Edits to a minibinder against a gammaproteobacterial nitroreductase

The target was a nitroreductase from Gammaproteobacteria: MNIIQQLITAAHSAPSADNSQPWHFDWDGTRLTVKYDSERVAGKTFPPESQATLLSIGGSIENICTLLHSYGLEPSVHWPPASGDTCPYYAQISFTQTSAKASALDSDTLKTILNRHTNRFPYQKEPLKHSAQQSIETLSCGNARLLFIEERDQRNGLWELVKSATEIRFQTKEVHEWLGASLRFKKDSVKNSDGLDIDTLGLPPGGSLMLRGISNWNRMKWLNKLGIYKLLAKIDSAPVRQAPAIIAIVGQNNRQGAIEAGRLLVRCWNALNAQGLAVHPYYVVSDQINRLQEGTVPKELTDQAQQIQQKCNGIFQLADSETLYMLLRTGYPKKEKPPRSARLPLEQVFSDHSKA

The starting minibinder was: DDDDDDDDEKDDKELKELFNLVVDLMRILLKMEKDDGDGDDFIEELEKLKEQLQKNRDKYPNHQKQVDKLEKLIDKLIKALKDDDDDDEDEE

Folding the sequences together gives this model.
Amino acid sequence: MNIIQQLITAAHSAPSADNSQPWHFDWDGTRLTVKYDSERVAGKTFPPESQATLLSIGGSIENICTLLHSYGLEPSVHWPPASGDTCPYYAQISFTQTSAKASALDSDTLKTILNRHTNRFPYQKEPLKHSAQQSIETLSCGNARLLFIEERDQRNGLWELVKSATEIRFQTKEVHEWLGASLRFKKDSVKNSDGLDIDTLGLPPGGSLMLRGISNWNRMKWLNKLGIYKLLAKIDSAPVRQAPAIIAIVGQNNRQGAIEAGRLLVRCWNALNAQGLAVHPYYVVSDQINRLQEGTVPKELTDQAQQIQQKCNGIFQLADSETLYMLLRTGYPKKEKPPRSARLPLEQVFSDHSKA
Amino acid sequence: DDDDDDDDEKDDKELKELFNLVVDLMRILLKMEKDDGDGDDFIEELEKLKEQLQKNRDKYPNHQKQVDKLEKLIDKLIKALKDDDDDDEDEE
């Protein structure tokens, strides 16, 4: 692989909501342009200016920059101009050699980036090593920062927050339909190199059948009248209570803040996985707070979403301009080699225009 | 500390067992939707599930409301299956 193909491979490995991989990368011979792929993903996942999409874009940019640095290349990230018009791209990245003496390429940097993965299986209860905490607690990106939570009472408080937000998730038609469309049953996941392979979800026995049963919104809505969403939320959130540590990513509540948070998210995640620590993201709290601001929380659940926001702001002592972007549970895995998410072939996410 | 860990394990076991009952119910519901079976067979399966729920009710002290709702759901399903058979024989 040439250097451009390696950069795209790294960018393409970033996490995305439901493994939607919503990006497209254009190379013109000088700049790498990072865009949303409306033709491939419209209506199937979060829209292009949504918080979830901006987090994933930030992650792809971070991986590009990390790999460039490992090659002794200095990235320059060019942001679109501030205007009232619709922005056609998220960023353009160029790079230059940092000095006359380029360092040898770190052959392990791409491997580290590609080793990043979600592990939704059980973790050991052992606390993180002090050296592991020290290696990540100093990480930041712009105004985005990490909060490290180990105390049992604090972790239980976060578990209650995730559980409450998950209750809303299972009662939100749009999000539920995206989940149903994203599930990949059987070996046909090879044909669909995006979405959530059922084998990666860490489901209890019978969980595959449960997900198949609830993937239809009319059936889910009917079961919800009987309270099934509360049981499912308890099951889905239980790993948060069981994890030895939770990491929160917070930052400025704006477009730049979301991209910075996505960059920090991947920076942290890569470092954790490189040390043999498992990671499982919970976006559901951030999503409910964001949906409250957008007015897309179901009306009967607006008070519950407001309580989630108030408790979140109090727990993390957020300024009015700040928000929570992500919760990560982390710990030493019991299943060291979990199933891995698939990725689309590069030709579906990359266009090389340098060879007109 | 150690006591909290024991309570978490007991609650997780309780939740896992209750989840298994809901999975069993879901399996019956999916068979009914496919019309993959006889109405009397579905009633028998639902009655067996209801018996299991009632027999083990005291094992779910933290989920009594959910147990009550599940039992009511099972009752509604059984009634619907019996009424459908009666409607077919008597008149519409």

All structures were computed, so every effect on binding drawn from them is a prediction rather than a measurement.

Round 1 applied D5N to the starting design, the initial template. Binder D5, in helix 1, had formed a salt bridge with target R152. The edit was expected to leave affinity about the same, and it was not kept. N5 lay against target K125 instead, which may have offset the lost charge pair.

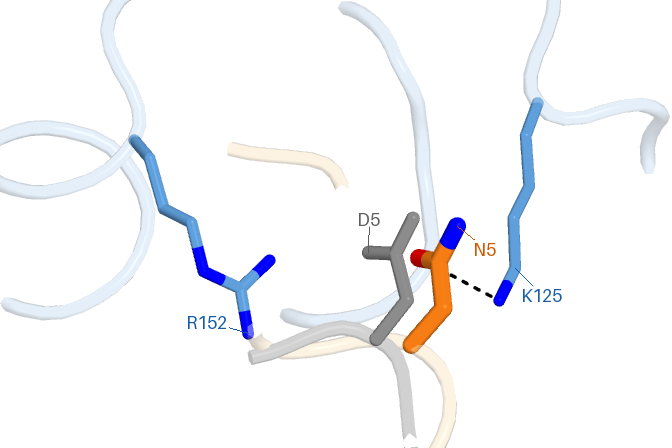
D5N is shown with the old side chain in gray, the new one in orange, and target K125 and R152 in blue. Here and below, any dashes link polar atoms that lie close in one sampled model; the description keeps to bonds found in a majority of the models.

Round 2 tested D12V in helix 1, where the aspartate had made a salt bridge with target R241 and a hydrogen bond to target Q242. Predicted binding hardly moved, and the template stood. V12 only grazed Q242, suggesting that those polar contacts were dispensable in this design.

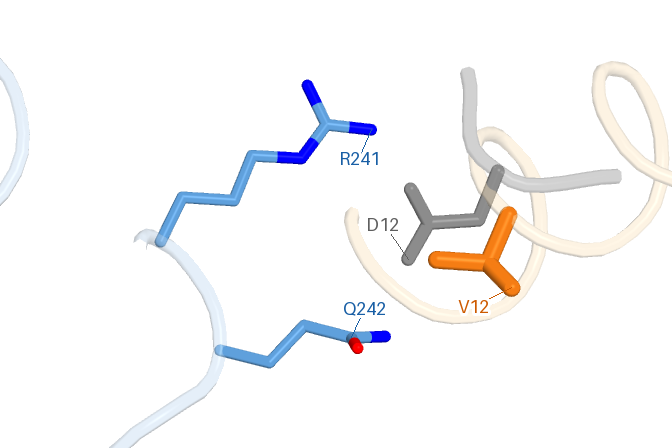
D12V is shown with target R241 and Q242.

In round 3, E9G removed a helix 1 side chain that had just brushed target K125. The variant was expected to be neither a stronger nor a weaker binder and was set aside. G9 made no lasting contact with the target, but there had probably been little to lose.

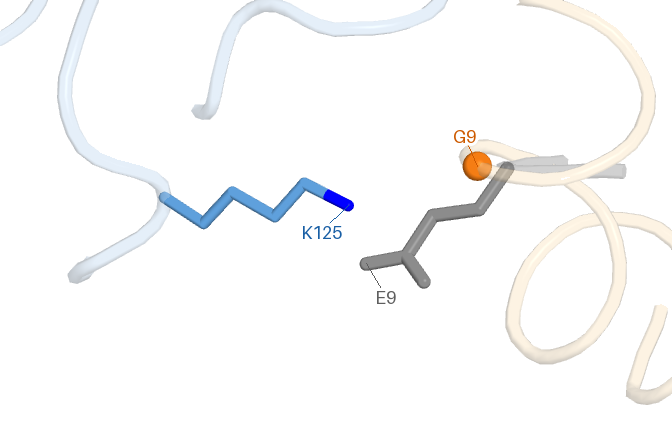
E9G is shown beside target K125.

Round 4 introduced F19W in helix 1, where the phenylalanine had rested against target P204, G207, M210 and I235. This edit was predicted to boost binding, and the variant became the template. W19 retained P204, M210 and I235, lost G207, reached target L231 and L232, and formed a hydrogen bond to the backbone of target P205. The larger indole probably filled this nonpolar patch more fully, while its NH supplied a donor that phenylalanine lacks.

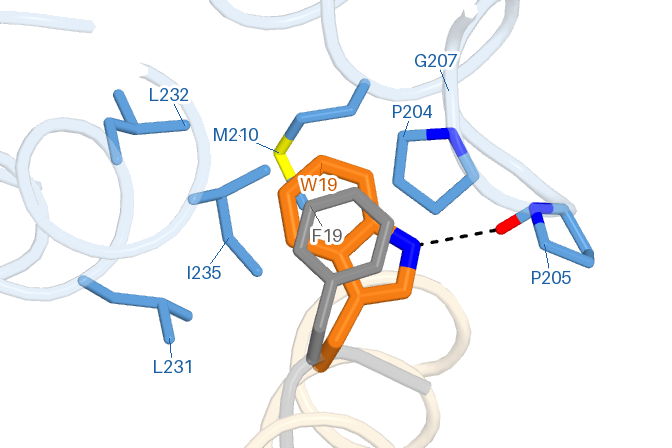
F19W is shown among target P204, P205, G207, M210, L231, L232 and I235.

Round 5 made K69V in helix 3, replacing a lysine that had leaned on target L226. No appreciable change in affinity was expected, so K69 stayed. V69 touched target G227, while binder Q66 gained contact with target L231 and binder W19 lost target L232. These small shifts may have cancelled out.

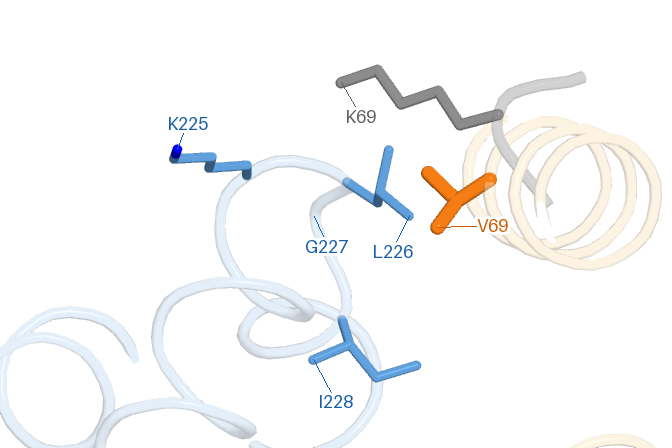
K69V is shown with target K225, L226, G227 and I228.

Round 6 combined W19V and K69W. Binder W19 had covered the nonpolar patch and bonded to target P205, and binder K69 had touched target L226. Together the edits were expected to reduce affinity sharply, and both were discarded. V19 reached only target P204 and I235, with no hydrogen bond, and W69 skimmed target L226, G227 and L231. Loss of the indole was a plausible cause, although the two effects could not be separated.

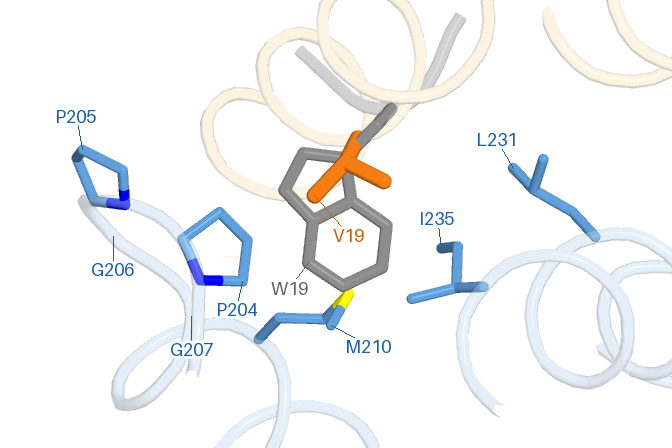
W19V is shown with target residues including P204, P205, M210 and I235.

In round 7, W19K alone replaced the tryptophan that had bonded to target P205 and lain against target P204, M210, L231, L232 and I235. The result was expected to be a much weaker binder, and the template kept W19. The binder could not be placed reliably on the target, so no new contacts could be assigned. A flexible, charged side chain was probably a poor substitute for a broad ring in such nonpolar surroundings.

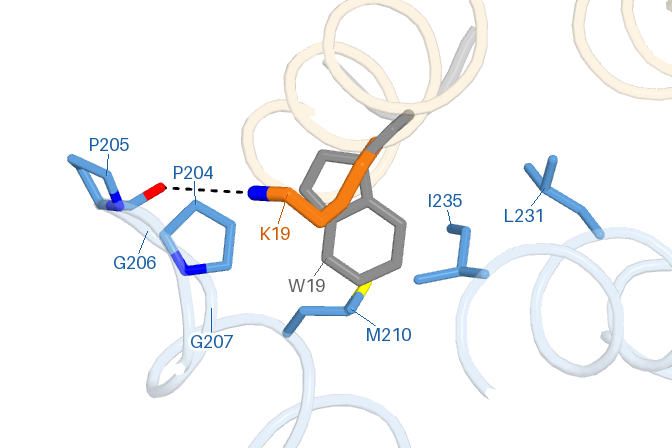
W19K is shown with target residues including P204, P205, M210 and L231.

Round 8 paired W19S with L30M, both in helix 1. Binder W19 had occupied the same patch, and binder L30 had contacted target L209 and G213. The pair was predicted to diminish binding and was dropped. S19 retained only target I235, and M30 touched target L209 and R212. Binder D11, D12 and V23 gained contacts with target R241, Q242 and M210, respectively. Serine probably left the patch underfilled, though the decline was milder than in round 6, so side-chain size at position 19 could not by itself order these paired edits.

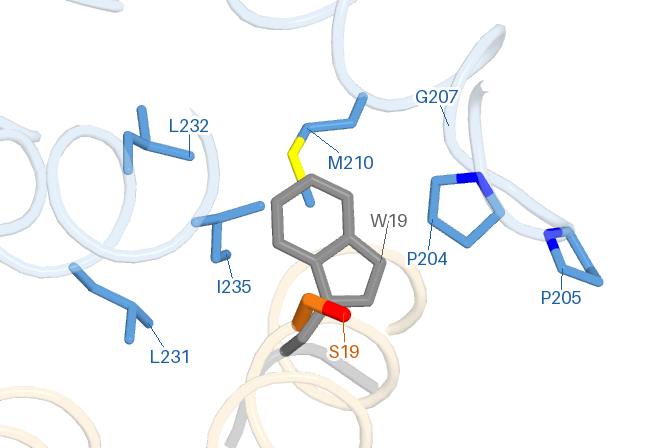
W19S is shown with target residues including P204, M210, L232 and I235.

Round 9 applied D12V to the template containing W19, in which binder D12 made only faint contact with target Q242. This time the edit was expected to reduce affinity, and D12 was retained. V12 sat more closely against Q242, so the contacts did not explain the decline. The contrast with round 2 suggested that the effect depended on the rest of the binder.

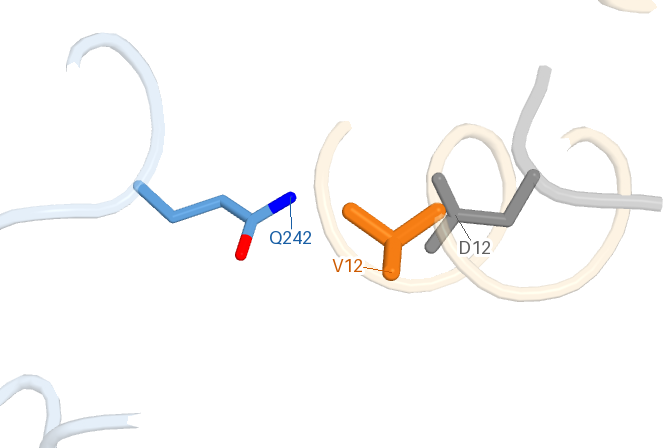
D12V is shown next to target Q242.

Round 10 tested K16M at a helix 1 position that had no persistent contact with the target. The edit was expected to enhance affinity and entered the template. M16 settled against target P204, which binder W19 also touched. An uncharged, hydrophobic side chain probably suited the proline ring better than lysine did, extending the nonpolar interface by a helical turn.

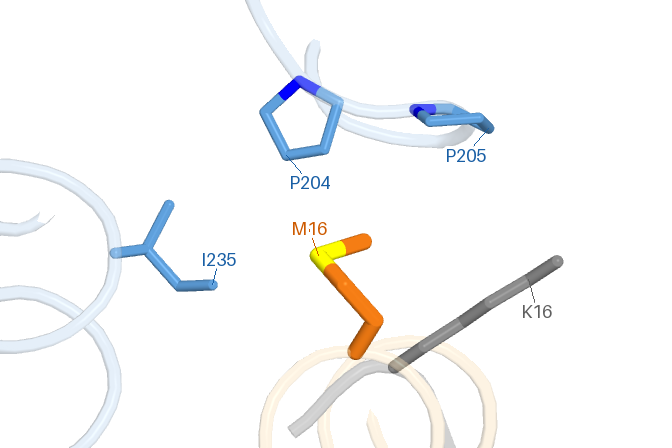
K16M is shown with target P204, P205 and I235.

Round 11 brought W19M and E33Y together in helix 1. Binder W19 had held the nonpolar patch, now including target G207, and binder E33 had formed a salt bridge with target R219. The combination was predicted to diminish binding greatly, and neither edit was kept. No dependable bound arrangement emerged. Methionine lacks the indole's flat face and donor, and tyrosine lacks the glutamate's charge, so either edit or both could have been responsible.

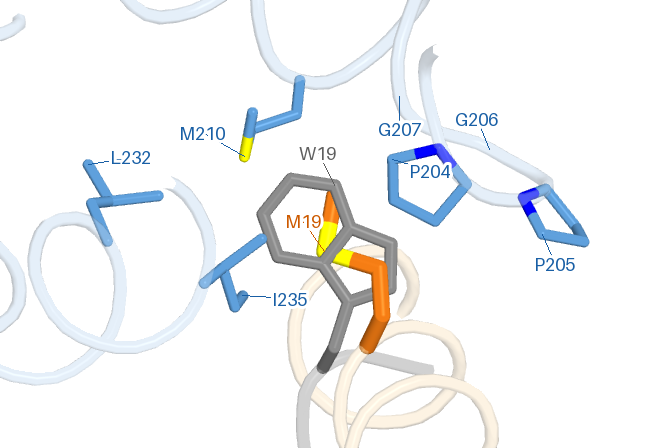
W19M is shown with target residues including P204, P205, G207 and M210.

In round 12, D8I and V22L were made in helix 1. Binder D8 had formed salt bridges with target R152 and R241, and binder V22 had touched target M210 and L231. Expected affinity stayed about level, leaving the template unchanged. I8 lay against R241, and L22 kept the valine's partners. Binder D11 gained a salt bridge with target R241 and binder M26 reached target M210, while binder D4 lost a backbone hydrogen bond with target R152 and binder W19 lost target L231. Gains and losses may have balanced.

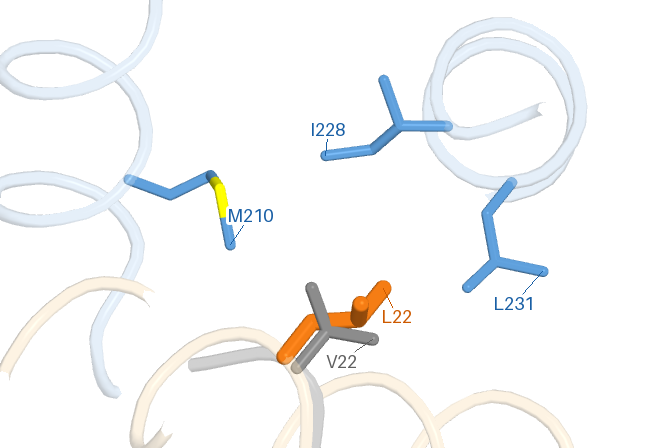
V22L is shown with target M210, I228 and L231.

Round 13 coupled V22L with Q66L in helix 3. Binder V22 had contacted target M210 and L231, whereas binder Q66 had only grazed target K230. This design was expected to be a stronger binder, and both edits were carried forward. L22 met target I228 and L231, and L66 also met L231, which gained binder L15 as a neighbor and lost binder W19. The leucines probably enclosed target L231 in a more hydrophobic setting. Round 12 hinted that Q66L mattered, but neither edit was tested alone.

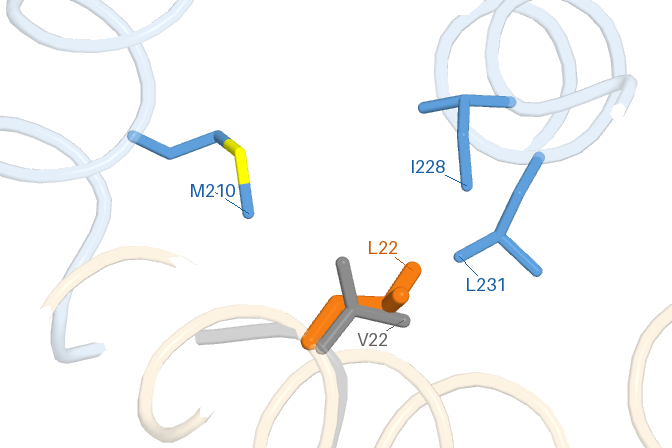
V22L is shown alongside target M210, I228 and L231.

Round 14 joined E9D in helix 1 to K69V in helix 3. Binder E9 had lacked a stable partner in this template, and binder K69 had rested on target L226. The edits were predicted to boost binding, and both passed into the template. D9 formed a salt bridge with target K125, and V69 fitted against target G227 and I228. Binder D11 gained a salt bridge with target R241, and binder L22 and L29 reached target M210 and R219, respectively. Binder D5 lost its bridge to target R152, and binder L15 and L18 lost target L231. The new charge pair, the valine's nonpolar contacts or both may have helped. K69V alone had been neutral in round 5, but on an earlier template, so the credit could not be assigned.

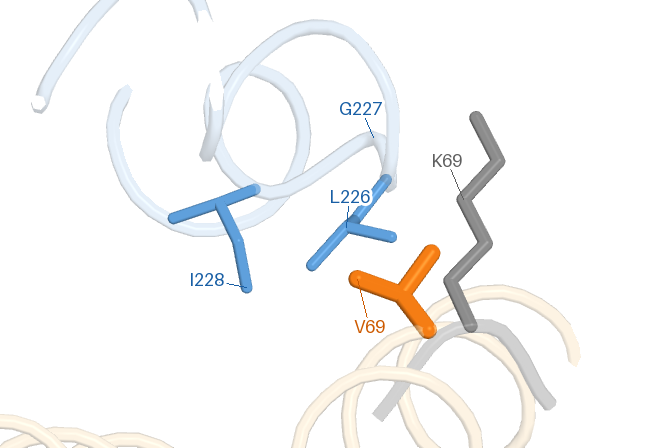
K69V is shown with target L226, G227 and I228, with the old binder superimposed on the new pose.

Round 15 made E47R in helix 2, where the glutamate had no sustained contact with the target. The charge reversal was predicted to have little effect on binding and was not adopted. R47 likewise found no partner, probably because it lay away from the interface.

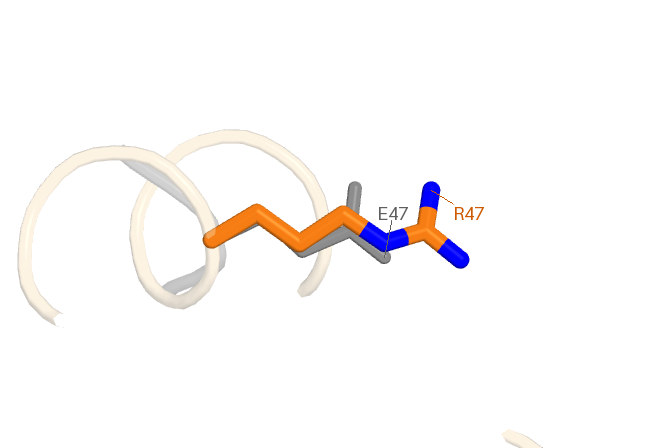
E47R is shown with no target residue near enough to draw.

The best design was the template from round 14, which carried E9D, K16M, F19W, V22L, Q66L and K69V. Its interface was modeled with confidence, and it was expected to be a much stronger binder than the starting design.

Its sequence was: DDDDDDDDDKDDKELMELWNLLVDLMRILLKMEKDDGDGDDFIEELEKLKEQLQKNRDKYPNHQKLVDVLEKLIDKLIKALKDDDDDDEDEE

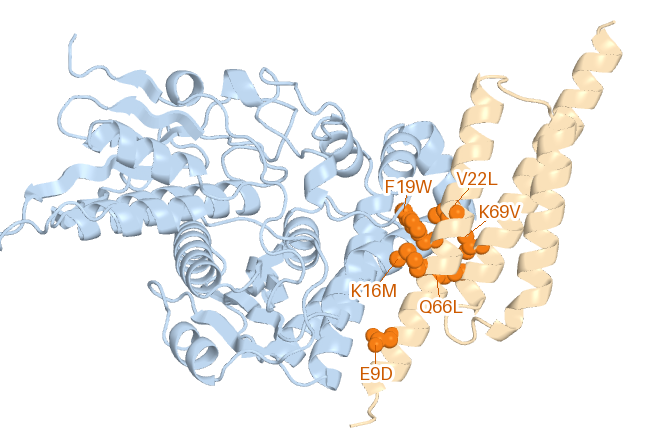
The whole final complex is shown with the target in pale blue, the binder in pale orange, and side chains that differ from the start as orange spheres.

Overall, the predictions favored tryptophan at binder position 19, covering target P204, G207, M210, L231 and I235 and hydrogen bonding to the backbone of target P205. Around it they favored hydrophobic side chains: methionine at 16 against target P204, and leucines at 22 and 66, introduced together, against target L231. Valine at 69, near target G227 and I228, was favored jointly with aspartate at 9, opposite target K125. The best model also paired binder D4, D8, D11 and D12 with target R152 or R241, and binder E33 with target R219, although the bridges at positions 5 and 8 appeared dispensable. The main change to avoid was replacing W19, since every variant that did so, alone or with another edit, was predicted to bind more weakly. Valine at 12 was also disfavored once W19 was present.